Designing a minibinder against an XRE family regulator

The site posed a mixed chemical problem. On this XRE family transcriptional regulator from Actinomycetes, a strand offered backbone hydrogen bonds, while nearby helices presented hydrophobic side chains among acidic and basic ones. A binder had to cover the greasy parts without burying polar groups unpaired.

Target sequence: MVTEQNSPHERWVPGAGRDNEEVRAGREEARLAFELGTAVRKRRLALGLTQEELARRAGLTQPALSRLESGGPTPTIGVLDRLAHALGAKLKVEFTDAA

Starting 90-residue binder: SAAEFSLIMTVRILNDNGEVLASFKGRIPRSLDGFSPESIARVRAAQSSLTSFSQKTPDDTLDDEQLKQMKERYDELKEAYREGAREAAQ

Modelled complex:
């Protein structure tokens, strides 16, 4: 059983603010999630792994990995780190101020 | 709304040679409308702690301890925001 605490996706606050900036941020997040999912899929295929095998190595369910590869919500840093290791790679994360 | 902050998250996946296999960058804008001055201060302090730590971290790799500390500061920022948002919603 997976609790909401263990969600593989970045969630801040449901329903907080509904202005044009929140809508634009949602579309930007969707585009970036698609780019990430595409990269994970390509690397997985290059390594000859099934989604089930990669998911198991990364501590995800196969449906969660399938959603990620198809551009689902951005995964948590912990999930990204496990995915990078399962793909024989390393993770670098950086945060900067936007304005 | 006049009060807000934005954070840029950059993620890179690197091979053993340091070559970038995948990279993406996402902007995370958040409204601070209705937050108390104390809650705004907590959010901005947590944001500064995170970005200052990130700026001091070498660009090429993160070891396990540095990634853990990055994640902890990001989680602290999210919690500070959640608390302020809950207050503002009451």
């Amino acid at each position: 059983m997976v609790t909401e605490q263990n969600s593989p996706h970045e969630r801040w606050v449901p329903g907080a603010g509904r202005d044009n900036e929140e809508v634009r941020a949602g579309r930007e997040e969707a585009r970036l999630a698609f780019e990430l999912g595409t990269a994970v899929r390509k690397r997985r295929l290059a390594l000859g792994l099934t989604q089930e095998e990669l998911a198991r190595r990364a501590g995800l369910t196969q449906p969660a990995l399938s959603r990620l590869e198809s551009g689902g919500p951005t995964p948590t840093i912990g999930v990204l780190d496990r995915l990078a290791h399962a793909l024989g790679a390393k993770l670098k994360v950086e945060f900067t101020d936007a304005a | 709304s006049a009060a807000e902050f934005s954070l840029i998250m950059t993620v890179r996946i690197l091979n053993d040679n340091g070559e970038v296999l995948a990279s993406f960058k996402g902007r995370i804008p958040r409204s601070l409308d209705g937050f108390s001055p104390e809650s705004i201060a907590r959010v901005r302090a947590a944001q500064s702690s995170l970005t200052s730590f990130s700026q001091k971290t070498p660009d090429d790799t993160l070891d396990d301890e540095q990634l853990k500390q990055m994640k902890e500061r990001y989680d602290e920022l999210k919690e500070a925001y959640r608390e302020g948002a809950r207050e503002a919603a009451q």

All structures and outcomes were computed, with a model judging each interface, and none was measured. Below, mutated residues belong to the binder and the residues they touch belong to the target.

The starting binder's first strand paired with the target's strand between K90 and A98. Its second strand lay against the target helix bearing L32 and L36, and both of its helices reached the target's F95.

Step 1 combined F24→V, P58→A, L62→P and K71→Q. F24 had rested on L32 and L36, the backbone of P58 had bonded to K92, L62 had touched K92, and K71 had lain against I77. The predicted effect was positive, and this became the running best. V24 added contact with E35, A58 kept the backbone bond, P62 reached K90 as well as K92, and Q71 hydrogen-bonded to the backbone of I77. That new bond may have helped, though no mutation was isolated.

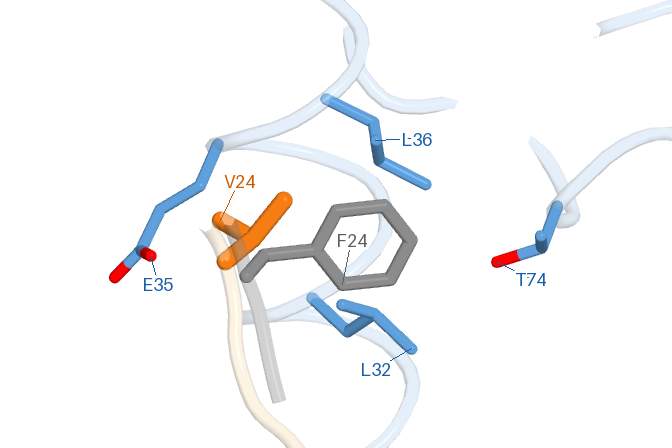
F24→V beside target L32, E35, L36 and T74, with the old side chain gray, the new one orange and target residues blue. The close-ups each come from a single predicted structure, whose polar contacts are dashed; the text goes by what most predictions agree on, which may be fewer bonds.

Step 2 made E4→D, L14→H, D16→L and R82→M. E4 had sat near the like-charged E21, L14 had paired with the backbone of K90, D16 had grazed G88, and R82 had bonded to the backbone of W12. The variant was a poorer predicted binder. H14 and L16 both leaned on K90, while D4 and M82 had no lasting partner. The extra packing perhaps failed to repay the lost arginine hydrogen bond.

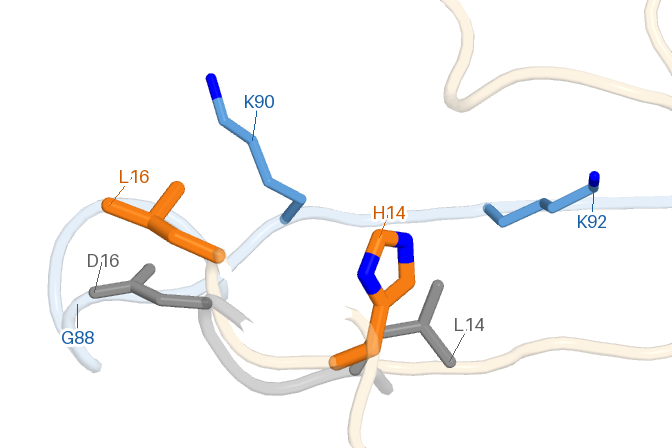
L14→H and D16→L near target G88, K90 and K92.

Step 3 introduced I8→T, V24→F, K25→E and T51→I. I8 had paired with T96 and covered A98, V24 had touched L32, E35 and L36, the backbone of K25 had bonded to R31, and T51 had lain along F95, T96 and D97. By the model, this design was less likely to bind. F24 traded L32 for A39, and E25 kept its bond. T8 lost A98, I51 lost F95, and binder S6 no longer paired with A98, suggesting a looser hold on the end of the target's strand.

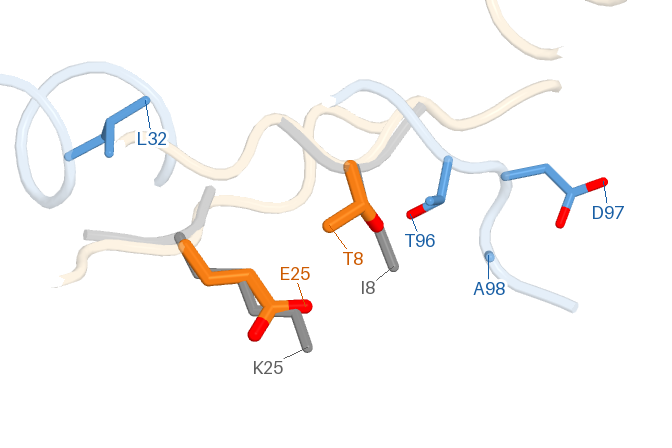
I8→T and K25→E with target L32, T96, D97 and A98.

Step 4 was S54→T alone, in the first helix, where serine had touched F95 and hydrogen-bonded to its backbone. Predicted binding was essentially unchanged, and the running best stayed. Threonine preserved both interactions and also met E94. The hydroxyl apparently served equally well on either residue.

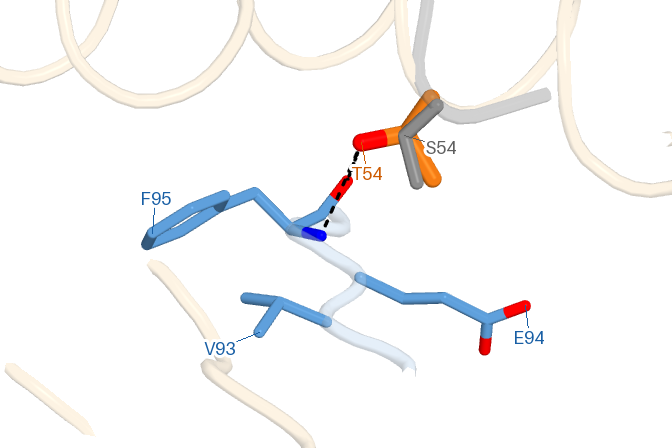
S54→T beside target V93, E94 and F95.

Step 5 tested I13→L in the first strand, where isoleucine had only brushed A89 and K90. The mutation was predicted to boost binding and was carried forward. L13 settled against A84, and binder M9 and I28 gained contact with L32. Leucine branches farther from the backbone than isoleucine, which probably let it reach the target's helix with no change in size.

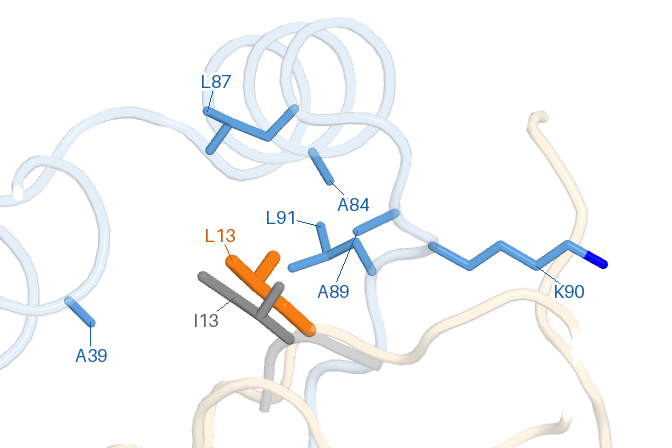
I13→L among target A39, A84, L87, A89, K90 and L91.

Step 6 brought L7→F, R27→A, M70→A and R82→K. L7 had rested on F95, R27 had formed a salt bridge with E28, M70 had spanned I77 and F95, and R82 had skimmed E10. The predicted effect was negative. F7 spread over F95, T96 and D97, A27 bonded to E28 through its backbone, and K82 just reached E22. A70 hardly met I77 and left F95, so lost hydrophobic cover was a plausible cause.

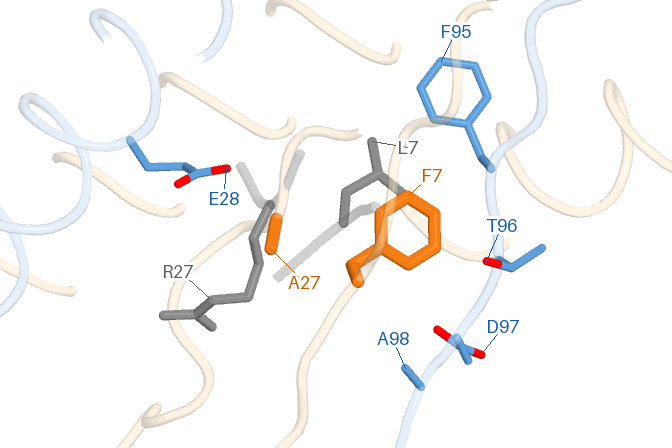
R27→A and L7→F with target E28, F95, T96, D97 and A98.

Step 7 made the single mutation L7→A, again at the leucine lying on F95. The result was a far poorer predicted binder. Alanine no longer reached F95 and only grazed T96, while binder R27 lost its salt bridge and L67 lost contact with L91. Shortening this side chain probably left a gap in the hydrophobic packing around the target's ring.

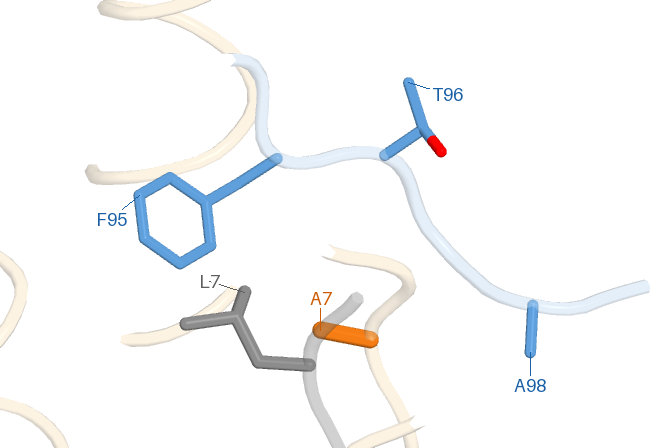
L7→A near target F95, T96 and A98.

Step 8 joined R27→P, T51→L and L67→N. R27 had been salt-bridged to E28, T51 had touched F95, T96 and D97, and L67 had sat against I77, D81 and L91. The predicted effect was neutral, and nothing was kept. P27 still touched E28, L51 had the same neighbors as threonine, and N67 hydrogen-bonded to D81 and the backbone of L91. The new bonds may have offset the lost salt bridge and leucine packing.

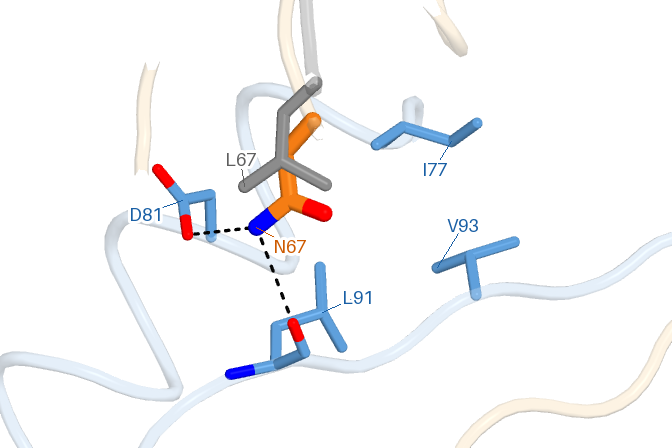
L67→N with target I77, D81, L91 and V93.

Step 9 comprised S6→A, L7→M, T51→L and K78→M. S6 had paired with the backbone of A98, L7 and T51 had both touched F95, and K78 had lacked a stable partner. The design was about as likely to bind as the running best, by the model, and was set aside. Each new residue behaved like its predecessor. Methionine, flexible and close to leucine in size, seemed able to cover F95 where alanine could not.

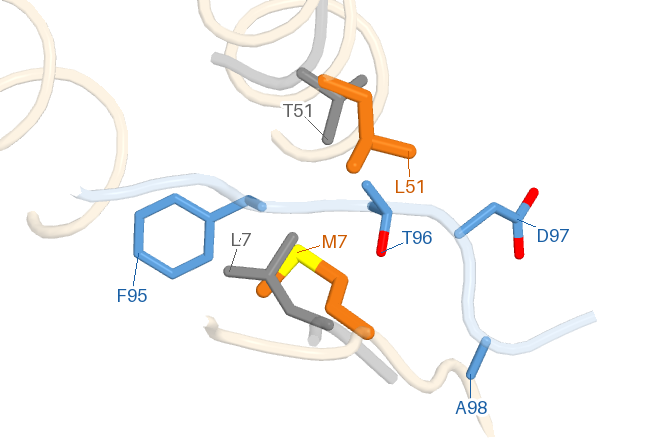
T51→L and L7→M along target F95, T96, D97 and A98.

Step 10 applied L7→R, V11→A, L50→Q and A58→R. L7 and L50 had lain on F95, V11 had touched L36 and L80, and the backbone of A58 had bonded to K92. These mutations were predicted to diminish binding sharply. The model could not place the binder reliably, so no new contacts could be read. Putting polar groups beside F95 while shrinking V11 may have undermined the hydrophobic center of the interface.

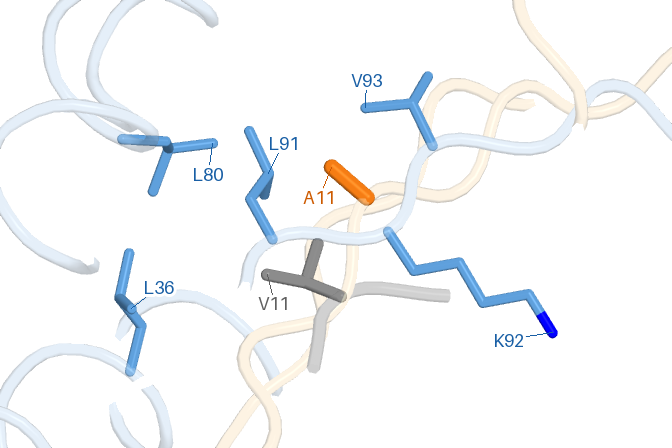
V11→A with target L36, L80, L91, K92 and V93.

Step 11 used I8→K, L21→Y and A58→V. I8 had paired with T96 and covered A98, L21 had lightly touched R43 and A89, and A58 had bonded to K92. The predicted effect was strongly negative. K8 and V58 kept their backbone bonds, and Y21 gained a hydrogen bond to R43. Like threonine earlier, K8 gave up A98, but the contacts did not explain so large a drop.

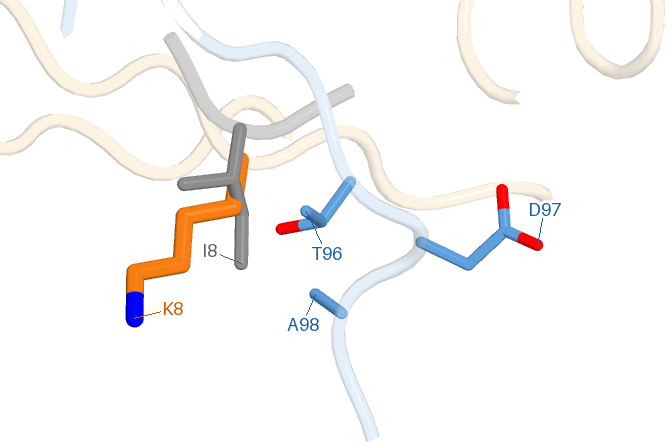
I8→K beside target T96, D97 and A98.

Step 12 combined N17→R, A22→E and L67→N. N17 had made no consistent contact, A22 had just reached A39, and L67 had sat against I77, D81 and L91. This was a better predicted binder and became the running best. R17 remained free, while E22 lay along A39, K42 and R43 and formed a salt bridge with K42. N67 again bonded to D81 and the backbone of L91. Since N67 had also appeared in a neutral variant, the acid facing a basic patch was an attractive explanation, though it was not tested alone.

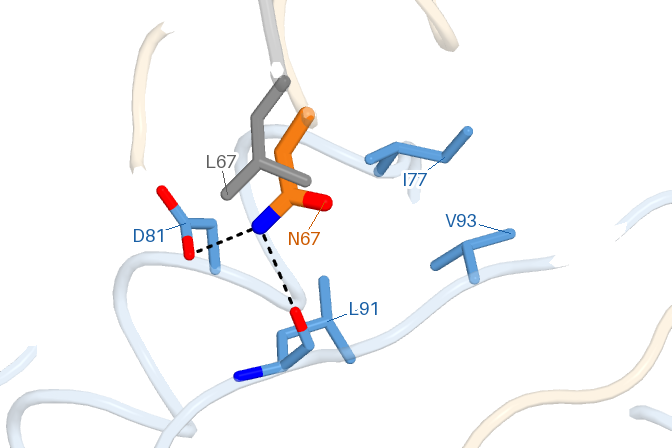
L67→N facing target I77, D81, L91 and V93.

Step 13 made S6→A, R27→V and P62→T. S6 had paired with A98, R27 by now only brushed E28, and P62 had rested on L91 and K92. Predicted binding held level, so the running best remained. A6 and V27 matched the old contacts, while T62 added K90 and a hydrogen bond to the backbone of L91. These positions appeared to have some latitude.

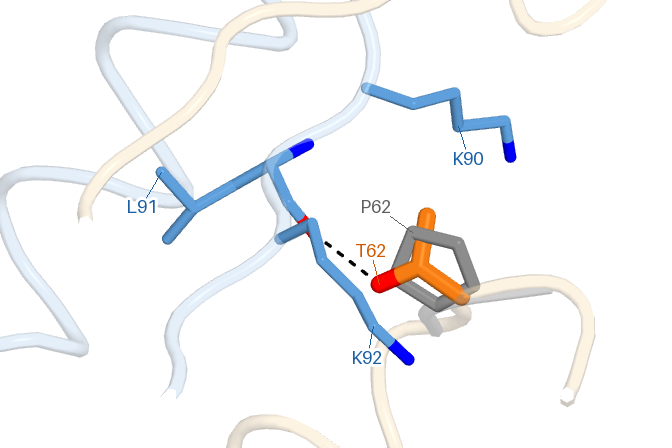
P62→T against target K90, L91 and K92.

Step 14 introduced L21→I, D33→N, D60→L and M70→F. L21 had touched R43, D33 had stayed clear of the target, the backbone of D60 had bonded to K92, and M70 had covered I77, V93 and F95. The variant was neither a better nor a poorer predicted binder and was not adopted. Positions 21, 33 and 60 behaved as before. F70 kept V93 and F95, and binder M9 took up I77, so the hydrophobic patch apparently stayed covered.

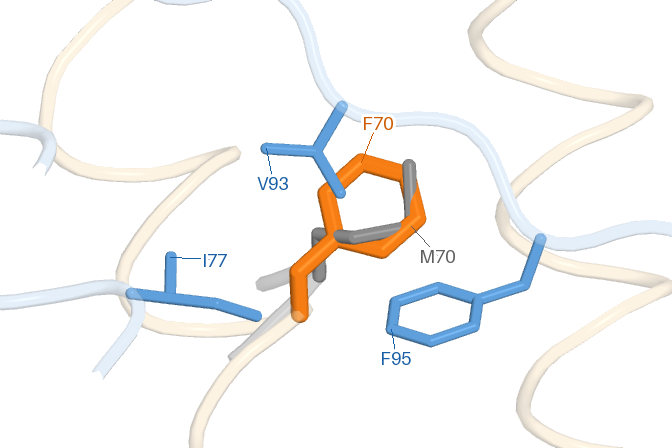
M70→F with target I77, V93 and F95.

Step 15 tried M9→Y, G26→V, T61→D and Q71→H. M9 had touched L32, V93 and F95, G26 had grazed L32, T61 had grazed K90, and Q71 had touched I77 and bonded to its backbone. By the model, the design was much less likely to bind. The binder shifted on the target: Y9 traded L32 for E94, V26 met L36, D61 had no partner, and H71 moved from I77 to A98. Added bulk at positions 9 and 26 may have pushed it out of place.

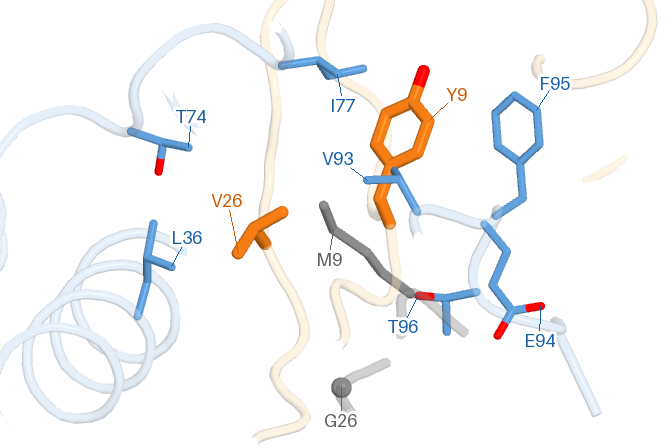
M9→Y and G26→V among target L36, T74, I77, V93, E94, F95 and T96.

Step 16 consisted of L14→W, R27→H and Q71→F. L14 had paired with K90 and lain on K92, R27 had skimmed E28, and Q71 had bonded to the backbone of I77. The set was predicted to diminish binding. W14 lost K92, H27 rested on E28, and F71 spread over I77, D81 and L91. Phenylalanine could not replace the glutamine's hydrogen bond, and binder N67 lost its bond to D81, so the ring may have disrupted a polar cluster.

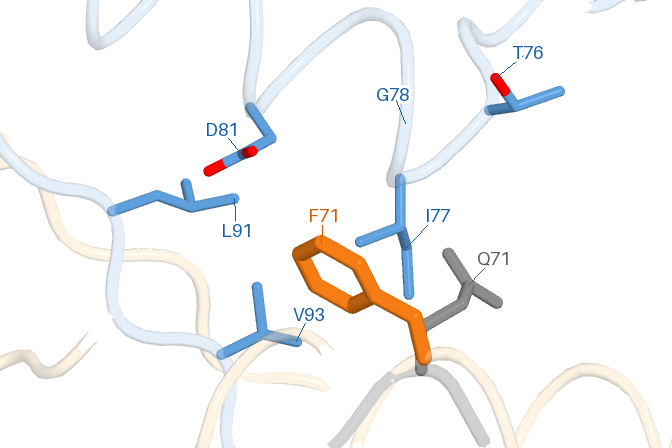
Q71→F near target T76, I77, G78, D81, L91 and V93.

Step 17 brought L7→Y, M9→S, D60→S and Q71→M. L7 by now only lightly touched the stretch from F95 to A98, M9 had covered L32, V93 and F95, D60 had bonded to K92, and Q71 to I77. A much poorer predicted binder resulted. Y7 scarcely met F95, and S60 kept its backbone bond. S9 retained only F95, and M71 touched I77 and D81 without a hydrogen bond. Either of those losses could have contributed.

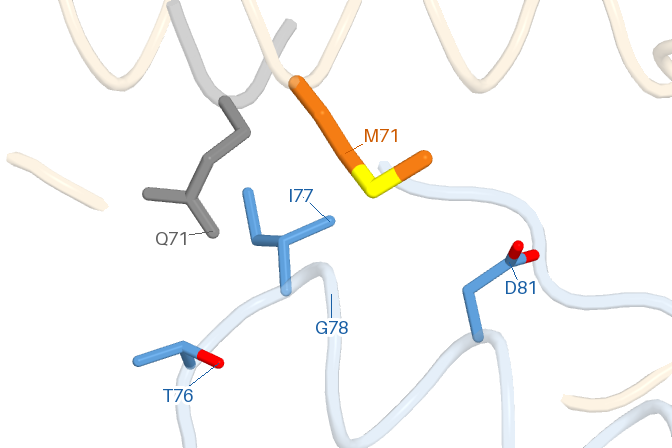
Q71→M beside target T76, I77, G78 and D81.

Step 18 applied L14→F, R30→S, P62→K and Y74→S. L14 had paired with K90 and touched K92, R30 had formed a salt bridge with E29, P62 had lain on L91 and K92, and Y74 on F95. The predicted effect was negative. F14 kept the leucine's contacts, but S30 lost the salt bridge, S74 hardly reached F95, and K62 touched only K90. Exposing F95 and setting lysine beside lysine were both plausible costs.

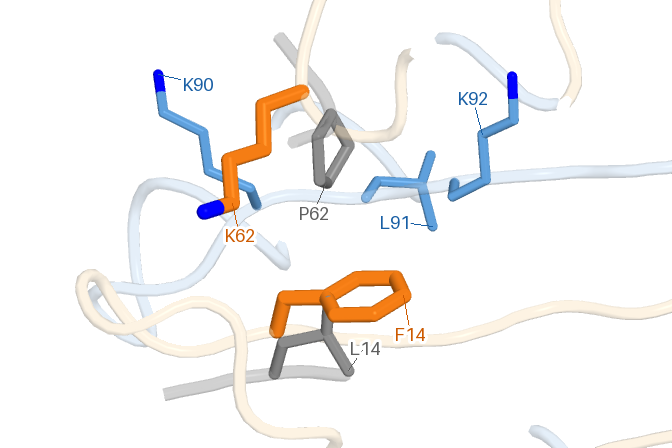
P62→K and L14→F with target K90, L91 and K92.

Step 19 combined S1→D, L7→F, L13→I and S54→V. S1 had been free, L7 had brushed the stretch from F95 to A98, L13 had rested on A84, and S54 had bonded to the backbone of F95. The design was far less likely to bind, by the model. D1 stayed free and F7 met F95, but I13 lost A84 and V54, lacking a hydroxyl, touched only E94. Undoing the gain of step 5 and removing the hydrogen bond that threonine had preserved probably both played a part.

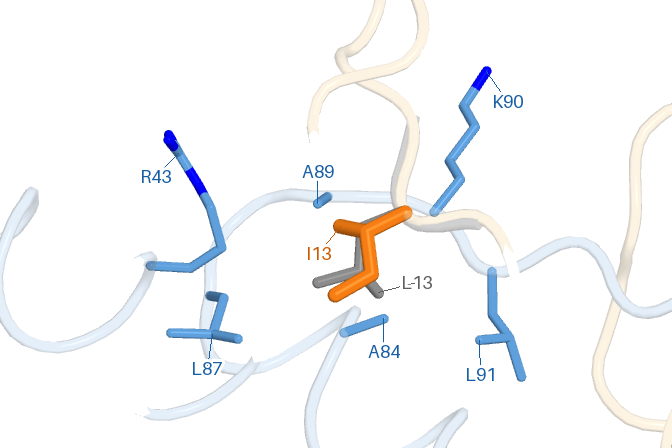
L13→I among target R43, A84, L87, A89, K90 and L91.

The overall best was the design from step 12, carrying I13→L, N17→R, A22→E, F24→V, P58→A, L62→P, L67→N and K71→Q. It was a far better predicted binder than the start, and its interface was modelled with confidence.

Final sequence: SAAEFSLIMTVRLLNDRGEVLESVKGRIPRSLDGFSPESIARVRAAQSSLTSFSQKTADDTPDDEQNKQMQERYDELKEAYREGAREAAQ

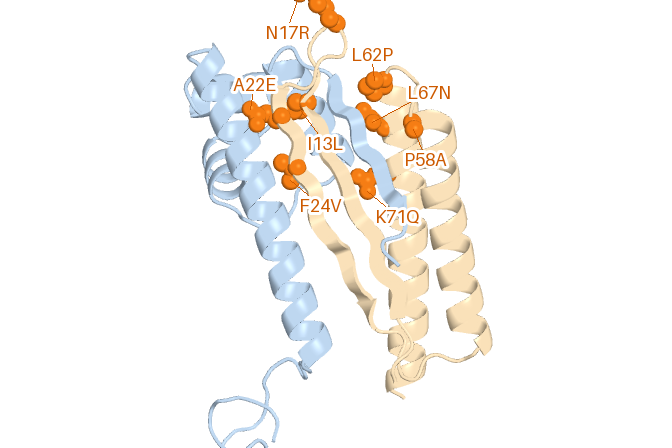
The final complex, with the target pale blue, the binder pale orange and side chains that differ from the start as orange spheres.

The predictions favored a binder that paired its backbone with the target's strand through positions 6, 8, 10, 12 and 14 and surrounded the target's F95 with hydrophobic side chains. The firmest evidence came from single mutations: binder position 13 preferred leucine, reaching A84, to isoleucine, position 7 fared much better with leucine than alanine, and position 54 accepted serine or threonine, both bonding to the backbone of F95. Grouped mutations suggested that methionine also served at 7, and supported keeping I8, M9, V11, L14, L50 and Y74, with methionine or phenylalanine at 70.

Around that center, the favored design matched polar groups, with binder E22 facing target K42, N67 bonding to D81 and L91, and Q71 bonding to the backbone of I77, though none was tested alone. The predictions argued against small or polar replacements in the packing around F95, aromatic residues at binder positions 7, 9 and 14, and giving up the hydrogen bonds at 54 and 71 in exchange for more hydrophobic contact.